# Reshaping a nanobody against a phosphoesterase domain

The starting design is a nanobody (VHH) that sits on its target mainly through its CDR3 loop. The target is the A-kinase anchor protein 7-like phosphoesterase domain-containing protein from [Myrmecia] bisecta.

Target sequence: MRPTHFLALRLSDKAGVAETIRTVQAALAQHDQLWGSAVVDAKKAHFTLLTLTLATPDAEERALQRMATLSTLGGLTLQLAGLNTLDEGKVLFLDVEQGRSQLMAFANSVQRHFRAAGWKPDFPFVPHVTIAKASQLNKSQKSQMPPFDVARLPSLTVPLVWIGELHLCKMSQERAPQLGFRHALVTAVWP

Starting design: QVQLVESGGGSVQAGGSLRLSCAASGSIDSITAMAWFRQAPGKGREGVAVISSSKSYADAVKGRFTISQDNAKNTLYLQMNSLKPEDTAMYYCAATDTDLSEKEAFHSAYWAYWGQGTQVTVSS

Here is the predicted structure of the unmutated complex.
């Protein structure tokens, strides 16, 4: 079954993140028109920790209750810097320098927590904030898309960001995924 | 937390040898794999050699480079023989506590811990 929801650390309200992503997207469009059409909405920047298939309102509520029992996050301080790719060059993303291991440890703990309740993750967690992806394109465009070499793009650094919230987001019913939000707050672990 | 510190870089003529070291400290008991990556100017960071339950190498270095470790000293090594100018790069030590496939292990995005790098320069 296809995923309907995902757990995310949202970056949409963090200073400089959307601007950094847009700067890279503009440079990408100058180098390659197809990749310029593959950019994602910079205002929806996030890390995806886990995808979920929540077929019913009761499953949604169980997932929210499972989130509420997470007790291990003390907040994350991250430096978003560097560019990298996934999926054989079909996903371009903004990477993590400072705080990488703490982010991965938190994401792994969240995945283990949900696995214990029967939600199996599809992949190991990889820190990435998507800038562009081939799946934004139609089938004809995707079939003609070469891998992109990130070394051709400017190297940018976002200031340090602090993240203290985990969100359950609902996937869009539209052709390209859009973030829907159901708010789950883990603020009690960050006095 | 795991800290990784590389050493042993330097300048050498083509055909020469160097041995890189990576000292690991901190919470290392959970580490399941370690690796060497390299990054030449204007290029992406690429996997060179990986050690876990077995050893794996990038095609470009097979037969010339050897990865090894000394668990008693928590040190990872890369013996580099028959060096070529195209081996010139910043070399990074990496570690992870996640089981990775061979394809994932050669991709930098899957690694949690990184050193700051040591420069290797091979002149013709």
């Amino acid at each position: 079954m296809r995923p309907t929801h995902f757990l995310a650390l949202r970056l949409s309200d963090k200073a400089g993140v959307a601007e950094t992503i847009r700067t890279v997207q503009a440079a990408l469009a100058q180098h390659d028109q197809l990749w310029g059409s593959a950019v994602v909405d910079a205002k929806k920047a996030h890390f995806t920790l886990l995808t979920l298939t929540l077929a019913t309102p009761d499953a949604e509520e169980r997932a929210l209750q499972r989130m509420a029992t997470l007790s291990t996050l003390g907040g994350l301080t991250l430096q978003l810097a560097g560019l990298n790719t996934l999926d054989e060059g079909k996903v371009l993303f903004l990477d993590v320098e400072q705080g990488r291991s703490q982010l991965m440890a938190f994401a792994n703990s969240v995945q283990r927590h949900f696995r214990a309740a029967g939600w199996k993750p599809d992949f190991p967690f990889v820190p990435h904030v998507t800038i562009a992806k081939a799946s934004q394109l139609n089938k004809s465009q995707k079939s003609q898309m070469p891998p992109f070499d990130v070394a051709r793009l400017p190297s940018l650094t976002v200031p340090l960001v602090w993240i203290g919230e985990l969100h359950l987001c609902k996937m869009s019913q539209e052709r390209a995924p859009q973030l829907g939000f159901r708010h789950a707050l883990v603020t009690a672990v960050w006095p | 937390q795991v800290q990784l510190v590389e050493s042993g870089g330097g300048s050498v003529q083509a055909g020469g040898s160097l041995r890189l070291s990576c000292a690991a400290s901190g919470s290392i008991d959970s580490i399941t794999a370690m690796a060497w990556f390299r990054q030449a100017p204007g290029k992406g960071r690429e996997g060179v050699a990986v050690i876990s339950s077995s050893k794996s190498y990038a095609d470009a270095v097979k037969g010339r480079f050897t990865i090894s470790q000394d668990n008693a000293k928590n040190t990872l090594y890369l013996q580099m023989n028959s060096l070529k100018p195209e081996d010139t790069a910043m070399y990074y030590c990496a570690a992870t506590d996640t089981d990775l496939s061979e394809k994932e292990a050669f991709h930098s995005a899957y690694w949690a811990y990184w050193g700051q790098g040591t420069q290797v320069t091979v002149s013709s």

Numbering is sequential along each chain and follows no antibody scheme. All structures and binding effects here are computed predictions, not experimental measurements.

Binder K103 forms a salt bridge with target E88, while binder H107 and S108 hydrogen-bond to a target strand. The backbones of binder A109 and W111 hydrogen-bond to target R100. Binder Y110 rests on target L86 and V126, and binder A112 and Y113 lie against a target helix.

Each mutant is compared with the working design, the best so far.

## 1. K103L and A109Y

Problem: Binder K103 pairs with target E88, and the binder's A109 backbone bonds to target R100. What do leucine and tyrosine do here?

Solution: Predicted affinity falls sharply, and no reliable pose emerges. Leucine cannot form the salt bridge, and tyrosine may crowd the interface.

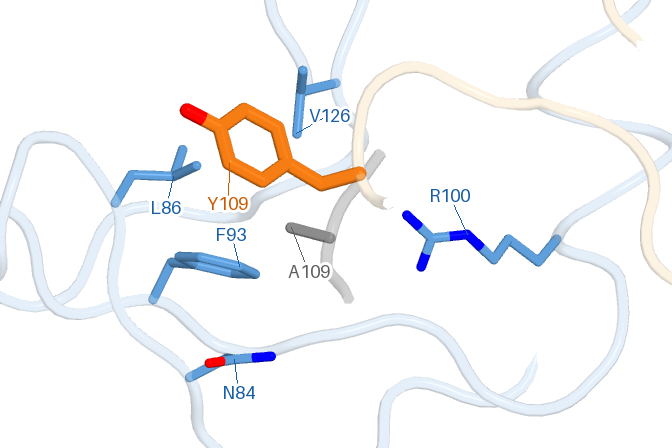
A109Y near target L86, F93 and R100, with the old side chain gray, the new one orange and target residues blue. Only one of the repeated predictions is pictured each time, with dashes for its possible hydrogen bonds; the text goes by what most predictions agree on, which may be fewer bonds.

## 2. Y110F and Y113D

Problem: Binder Y110 touches target L86 and V126, and binder Y113 touches target S101. How do phenylalanine and aspartate compare?

Solution: The mutant is predicted to bind worse. F110 keeps both contacts and adds target P124, whereas D113 only grazes target S101, making that diminished packing the likelier cause.

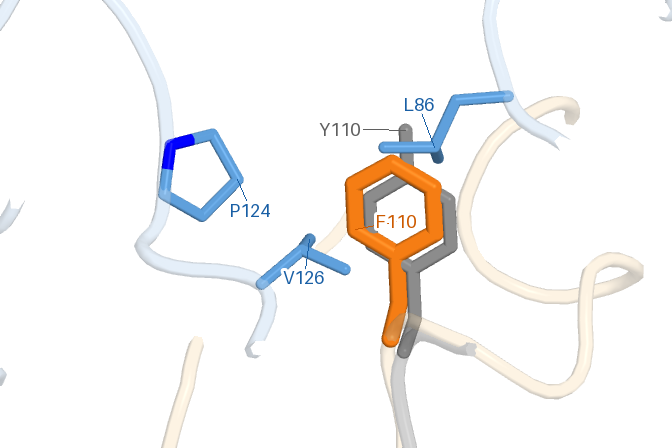
Y110F beside target L86, P124 and V126.

## 3. H107N and W111Y

Problem: Binder H107 bonds to the target's T85 backbone, and the binder's W111 backbone to target R100. What if both side chains shrink?

Solution: The result is a predicted loss. Y111 keeps the backbone bond, but N107 merely brushes target T85 and L86. Its missing hydrogen bond may outweigh new packing of binder T98 and A109 against target P124 and F93, respectively.

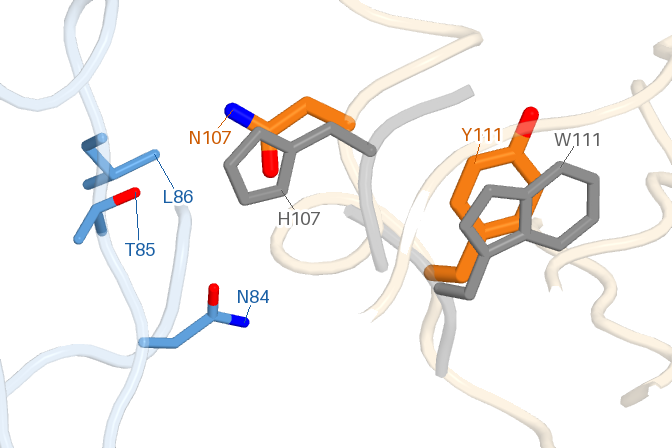
H107N and W111Y with target N84, T85 and L86.

## 4. D97G and A109S

Problem: Binder D97 skims target N108, and binder A109 bonds to target R100. What follows from glycine and serine?

Solution: The pair is predicted to weaken binding greatly, leaving the pose uncertain. Glycine may loosen the loop, or serine's hydroxyl may fit poorly.

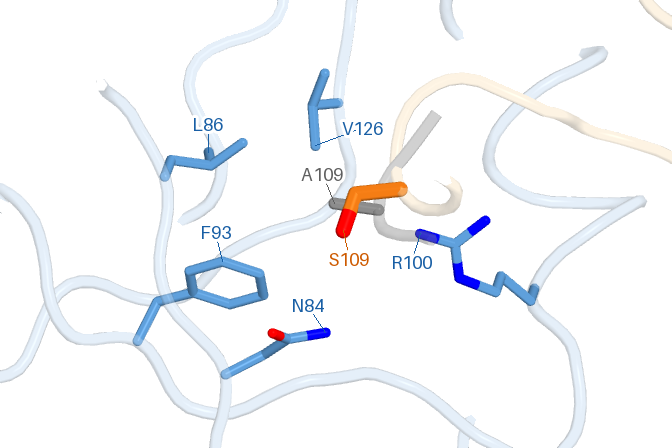
A109S near target L86, F93 and R100.

## 5. S108P and Y113N

Problem: Binder S108 hydrogen-bonds to target N84, and binder Y113 rests on target S101. How do proline and asparagine fare?

Solution: They bring a large predicted loss, with no dependable placement. Proline restricts the backbone and cannot donate a hydrogen bond, while asparagine offers less packing surface; either could matter.

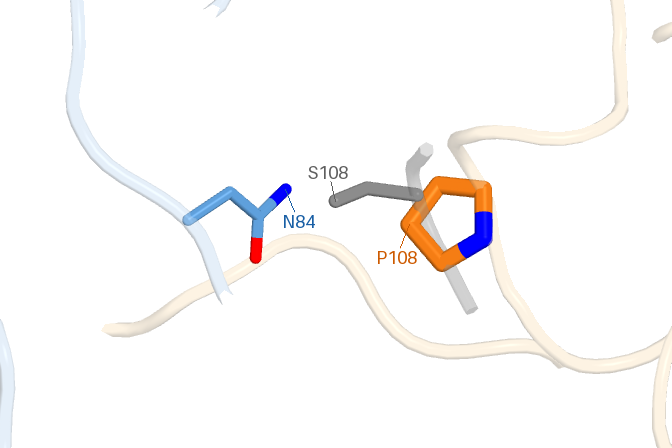
S108P beside target N84.

## 6. D97N and Y110I

Problem: Binder D97 lightly touches target N108, and binder Y110 covers target L86 and V126. What happens with an amide and a branched hydrocarbon?

Solution: Predicted affinity drops steeply, and the pose is unresolved. Isoleucine is hydrophobic but may lack the ring's reach, though D97N could also contribute.

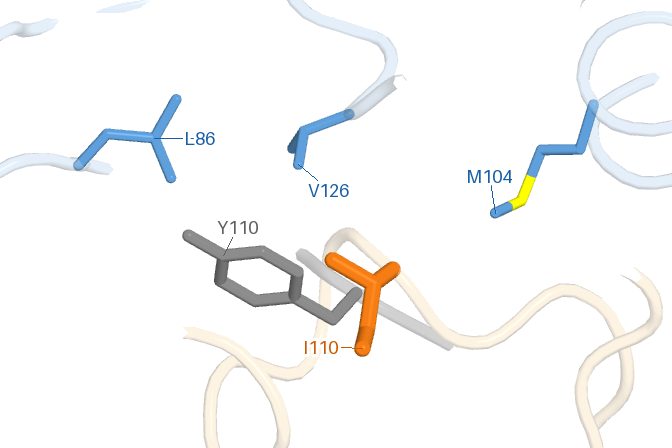
Y110I with target L86, M104 and V126.

## 7. Y110Q and Y113K

Problem: These binder tyrosines meet target L86 and V126, and target S101, respectively. What if both become flexible and polar?

Solution: The mutant is predicted to bind far worse and cannot be placed reliably. Losing both rings probably removes much of the packing.

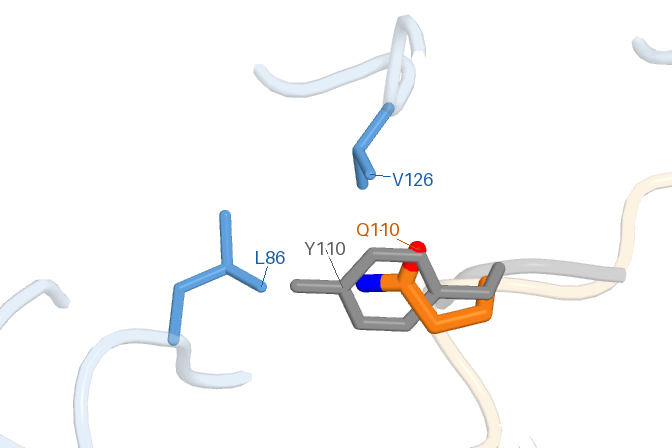
Y110Q overlaid on the working design's pose, with target L86 and V126.

## 8. T98N and Y110D

Problem: Binder T98 grazes target N108, and binder Y110 lies on target L86 and V126. What do asparagine and aspartate bring?

Solution: They are predicted to be strongly deleterious, and no clear pose remains. A charge against that hydrophobic patch is plausibly costly.

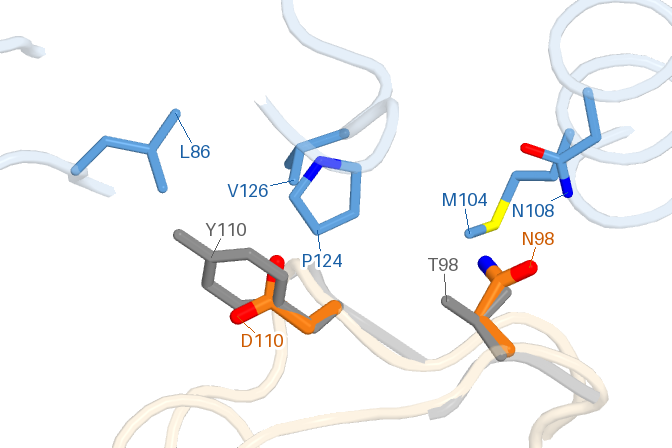
Y110D and T98N overlaid on the working design's pose, with target L86, N108 and V126.

## 9. A109Q and A112S

Problem: Binder A109 bonds to target R100, and binder A112 contacts target M104. What if both alanines become polar?

Solution: A large predicted loss follows, without a trustworthy pose. Glutamine may need too much room, and serine may suit methionine less well.

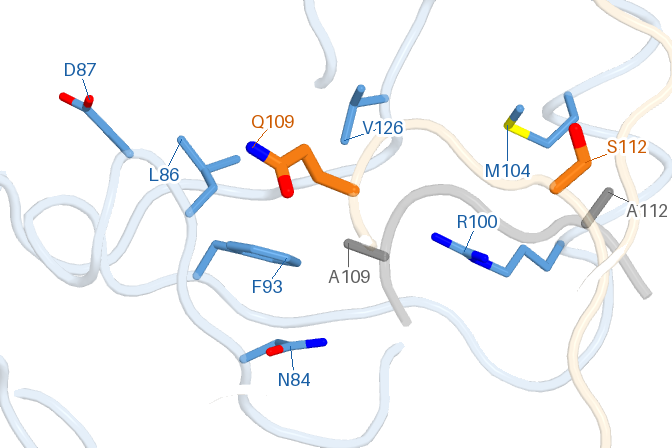
A109Q and A112S with target F93, R100 and M104.

## 10. S108R and Y110N

Problem: Binder S108 bonds to target N84, and binder Y110 meets target L86 and V126. How do arginine and asparagine compare?

Solution: Predicted binding is much weaker, and the placement is uncertain. Arginine may be too long, and asparagine too small and polar to replace the ring.

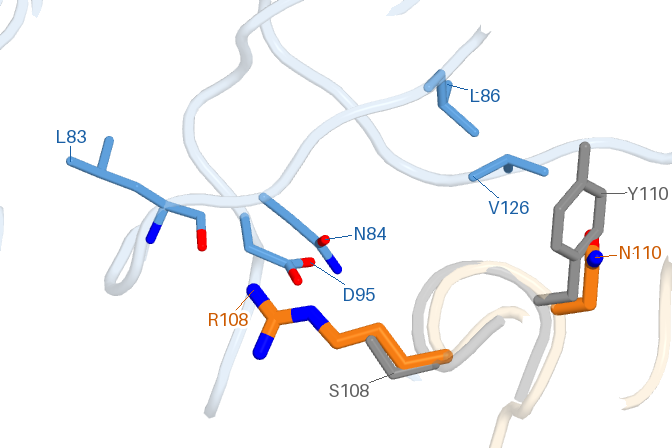
Y110N and S108R overlaid on the working design's pose, with target N84, L86 and V126.

## 11. S108N and W111Y

Problem: Binder S108 bonds to target N84, and the binder's W111 backbone to target R100. What do an amide and a smaller aromatic do?

Solution: Predicted affinity rises, and this becomes the working design. Both bonds persist, while binder T98 gains a hydrogen bond to target N108 and packing against target P124. The amide may suit target N84 better, but neither change is tested alone.

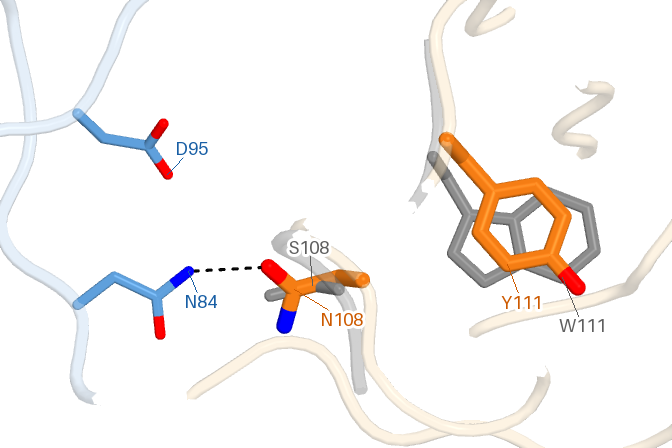
S108N and W111Y with target N84 and D95.

## 12. A109T and Y111L

Problem: Binder A109 and Y111 both bond to target R100 through their backbones. What happens with branched side chains?

Solution: The mutant is predicted to bind much worse, with no settled pose. Even backbone bonds may depend on side chains that let the loop seat closely.

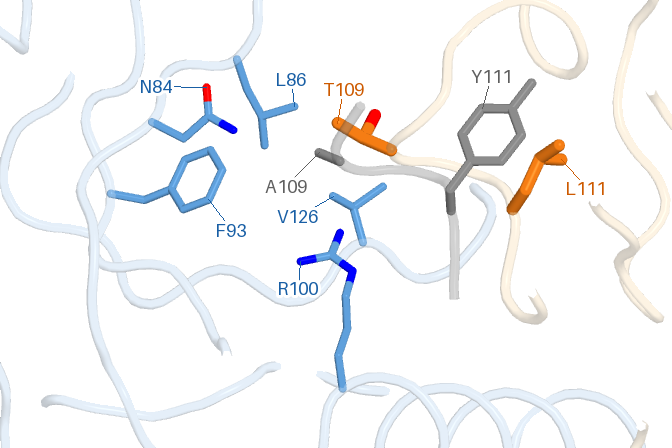
A109T and Y111L with target L86, F93 and R100.

## 13. T98E and L100N

Problem: Binder T98 bonds to target N108 and, like binder L100, touches target P124. How do glutamate and asparagine fare?

Solution: Predicted affinity falls greatly, and the contacts cannot be assigned. More polar side chains may pack poorly against proline's nonpolar ring.

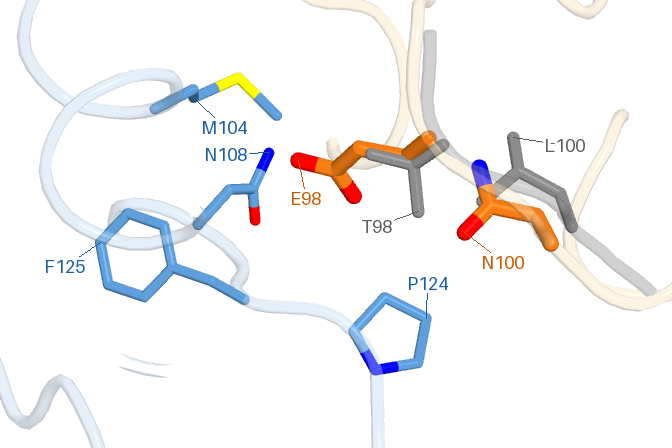
T98E and L100N overlaid on the working design's pose, with target N108 and P124.

## 14. Y111R and Y113F

Problem: The binder's Y111 backbone bonds to target R100, and binder Y113 meets target S101. What if one gains a charge and the other sheds its hydroxyl?

Solution: The predicted loss is large, and the pose is undetermined. Arginine might repel target R100, or the missing hydroxyl might matter.

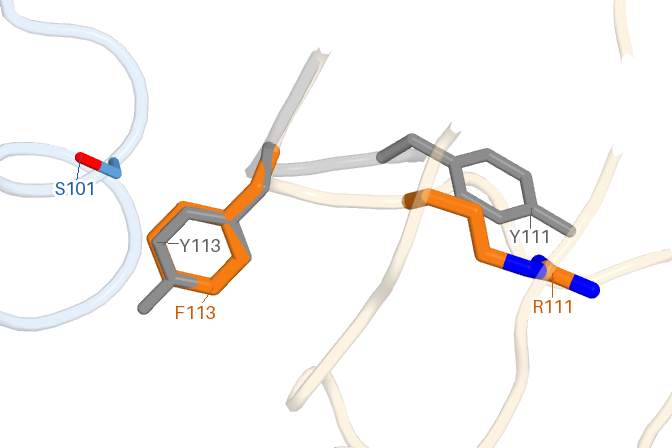
Y111R and Y113F overlaid on the working design's pose, with target S101.

## 15. L100Y and A109I

Problem: Binder L100 rests on target P124, and binder A109 bonds to target R100. What does extra bulk do?

Solution: It is predicted to weaken binding severely, with no convincing pose. Every replacement of A109 so far accompanies a large predicted loss, suggesting a tight space.

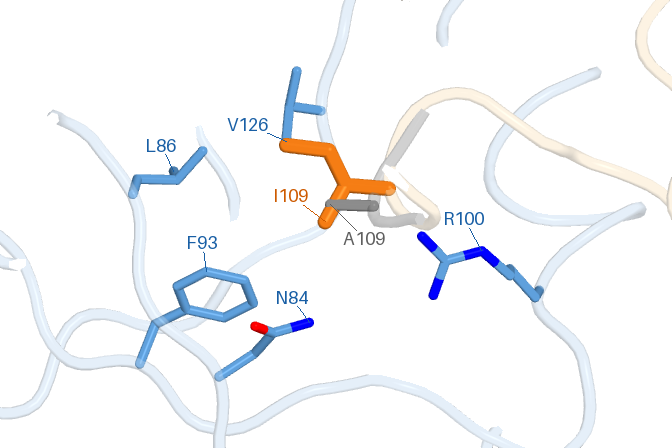
A109I near target L86, F93 and R100.

## 16. T32K and T96V

Problem: Neither binder T32, in CDR1, nor binder T96, in CDR3, steadily touches the target. What do lysine and valine do there?

Solution: They are predicted to strengthen binding, and both join the working design. Neither makes a steady target contact, and binder T98 loses its contacts with target N108 and P124. The contacts do not explain the predicted gain; an effect on loop shape is possible.

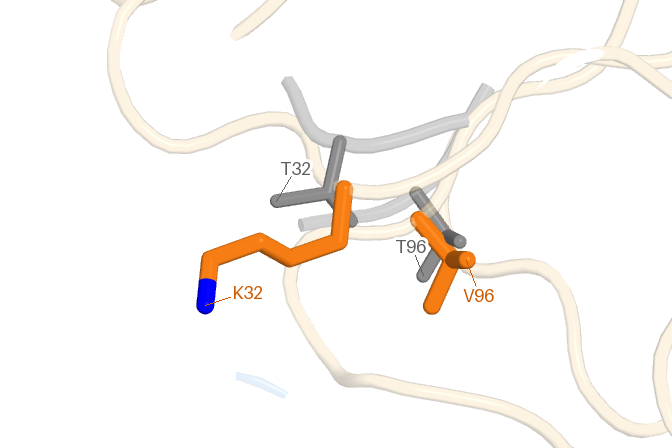
T96V and T32K, with no target residue close enough to draw.

## 17. H107F and Y113H

Problem: Binder H107 bonds to the target's T85 backbone, and binder Y113 lies against target S101. What happens with different rings?

Solution: The pair is predicted to be strongly deleterious. F107 has no steady target contact, and H113 only skims target S101. The lost hydrogen bond and reduced packing may both contribute.

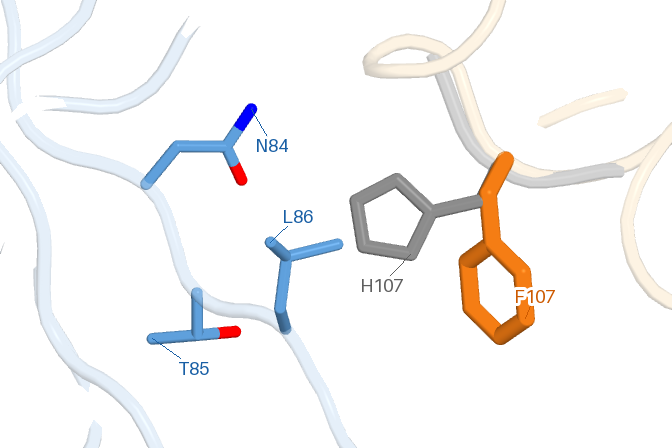
H107F with target N84, T85 and L86.

## What the target wants

The best design is mutant 16, carrying T32K, T96V, S108N and W111Y. It is predicted to bind far better than the start, with moderate confidence in the modelled interface.

Final design: QVQLVESGGGSVQAGGSLRLSCAASGSIDSIKAMAWFRQAPGKGREGVAVISSSKSYADAVKGRFTISQDNAKNTLYLQMNSLKPEDTAMYYCAAVDTDLSEKEAFHNAYYAYWGQGTQVTVSS

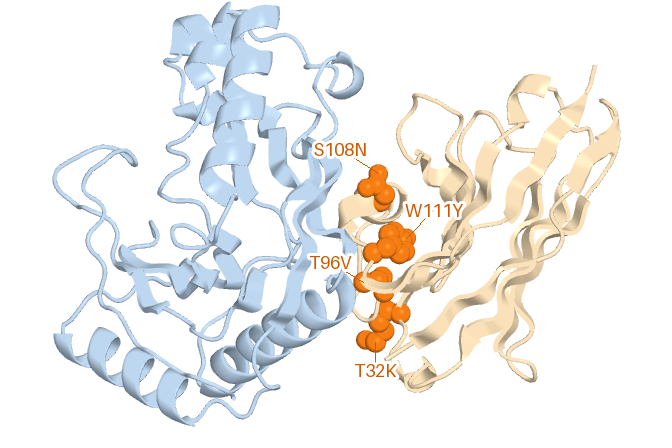
The final complex, with the target pale blue, the binder pale orange and side chains that differ from the start as orange spheres.

The predictions favor an interface carried by CDR3. Its polar contacts pair binder K103 with target E88, binder H107 with the target's T85 backbone, and a compact hydrogen-bonding residue, binder N108, with target N84. Alanine at binder position 109 and an aromatic at 111 appear to suit the backbone bonds to target R100.

For packing, the predictions favor an aromatic at binder position 110 over target L86, P124 and V126. They also favor keeping binder L100 against target P124, binder A112 against target S101 and M104, and binder Y113 against target S101. Away from direct contact, binder K32 and V96 are favored together.

In the binder, they disfavor enlarging A109, removing the ring at 110 or 111, replacing H107 or Y113, and placing proline or arginine at 108. Because every mutant carries two changes, each single-position preference remains an inference.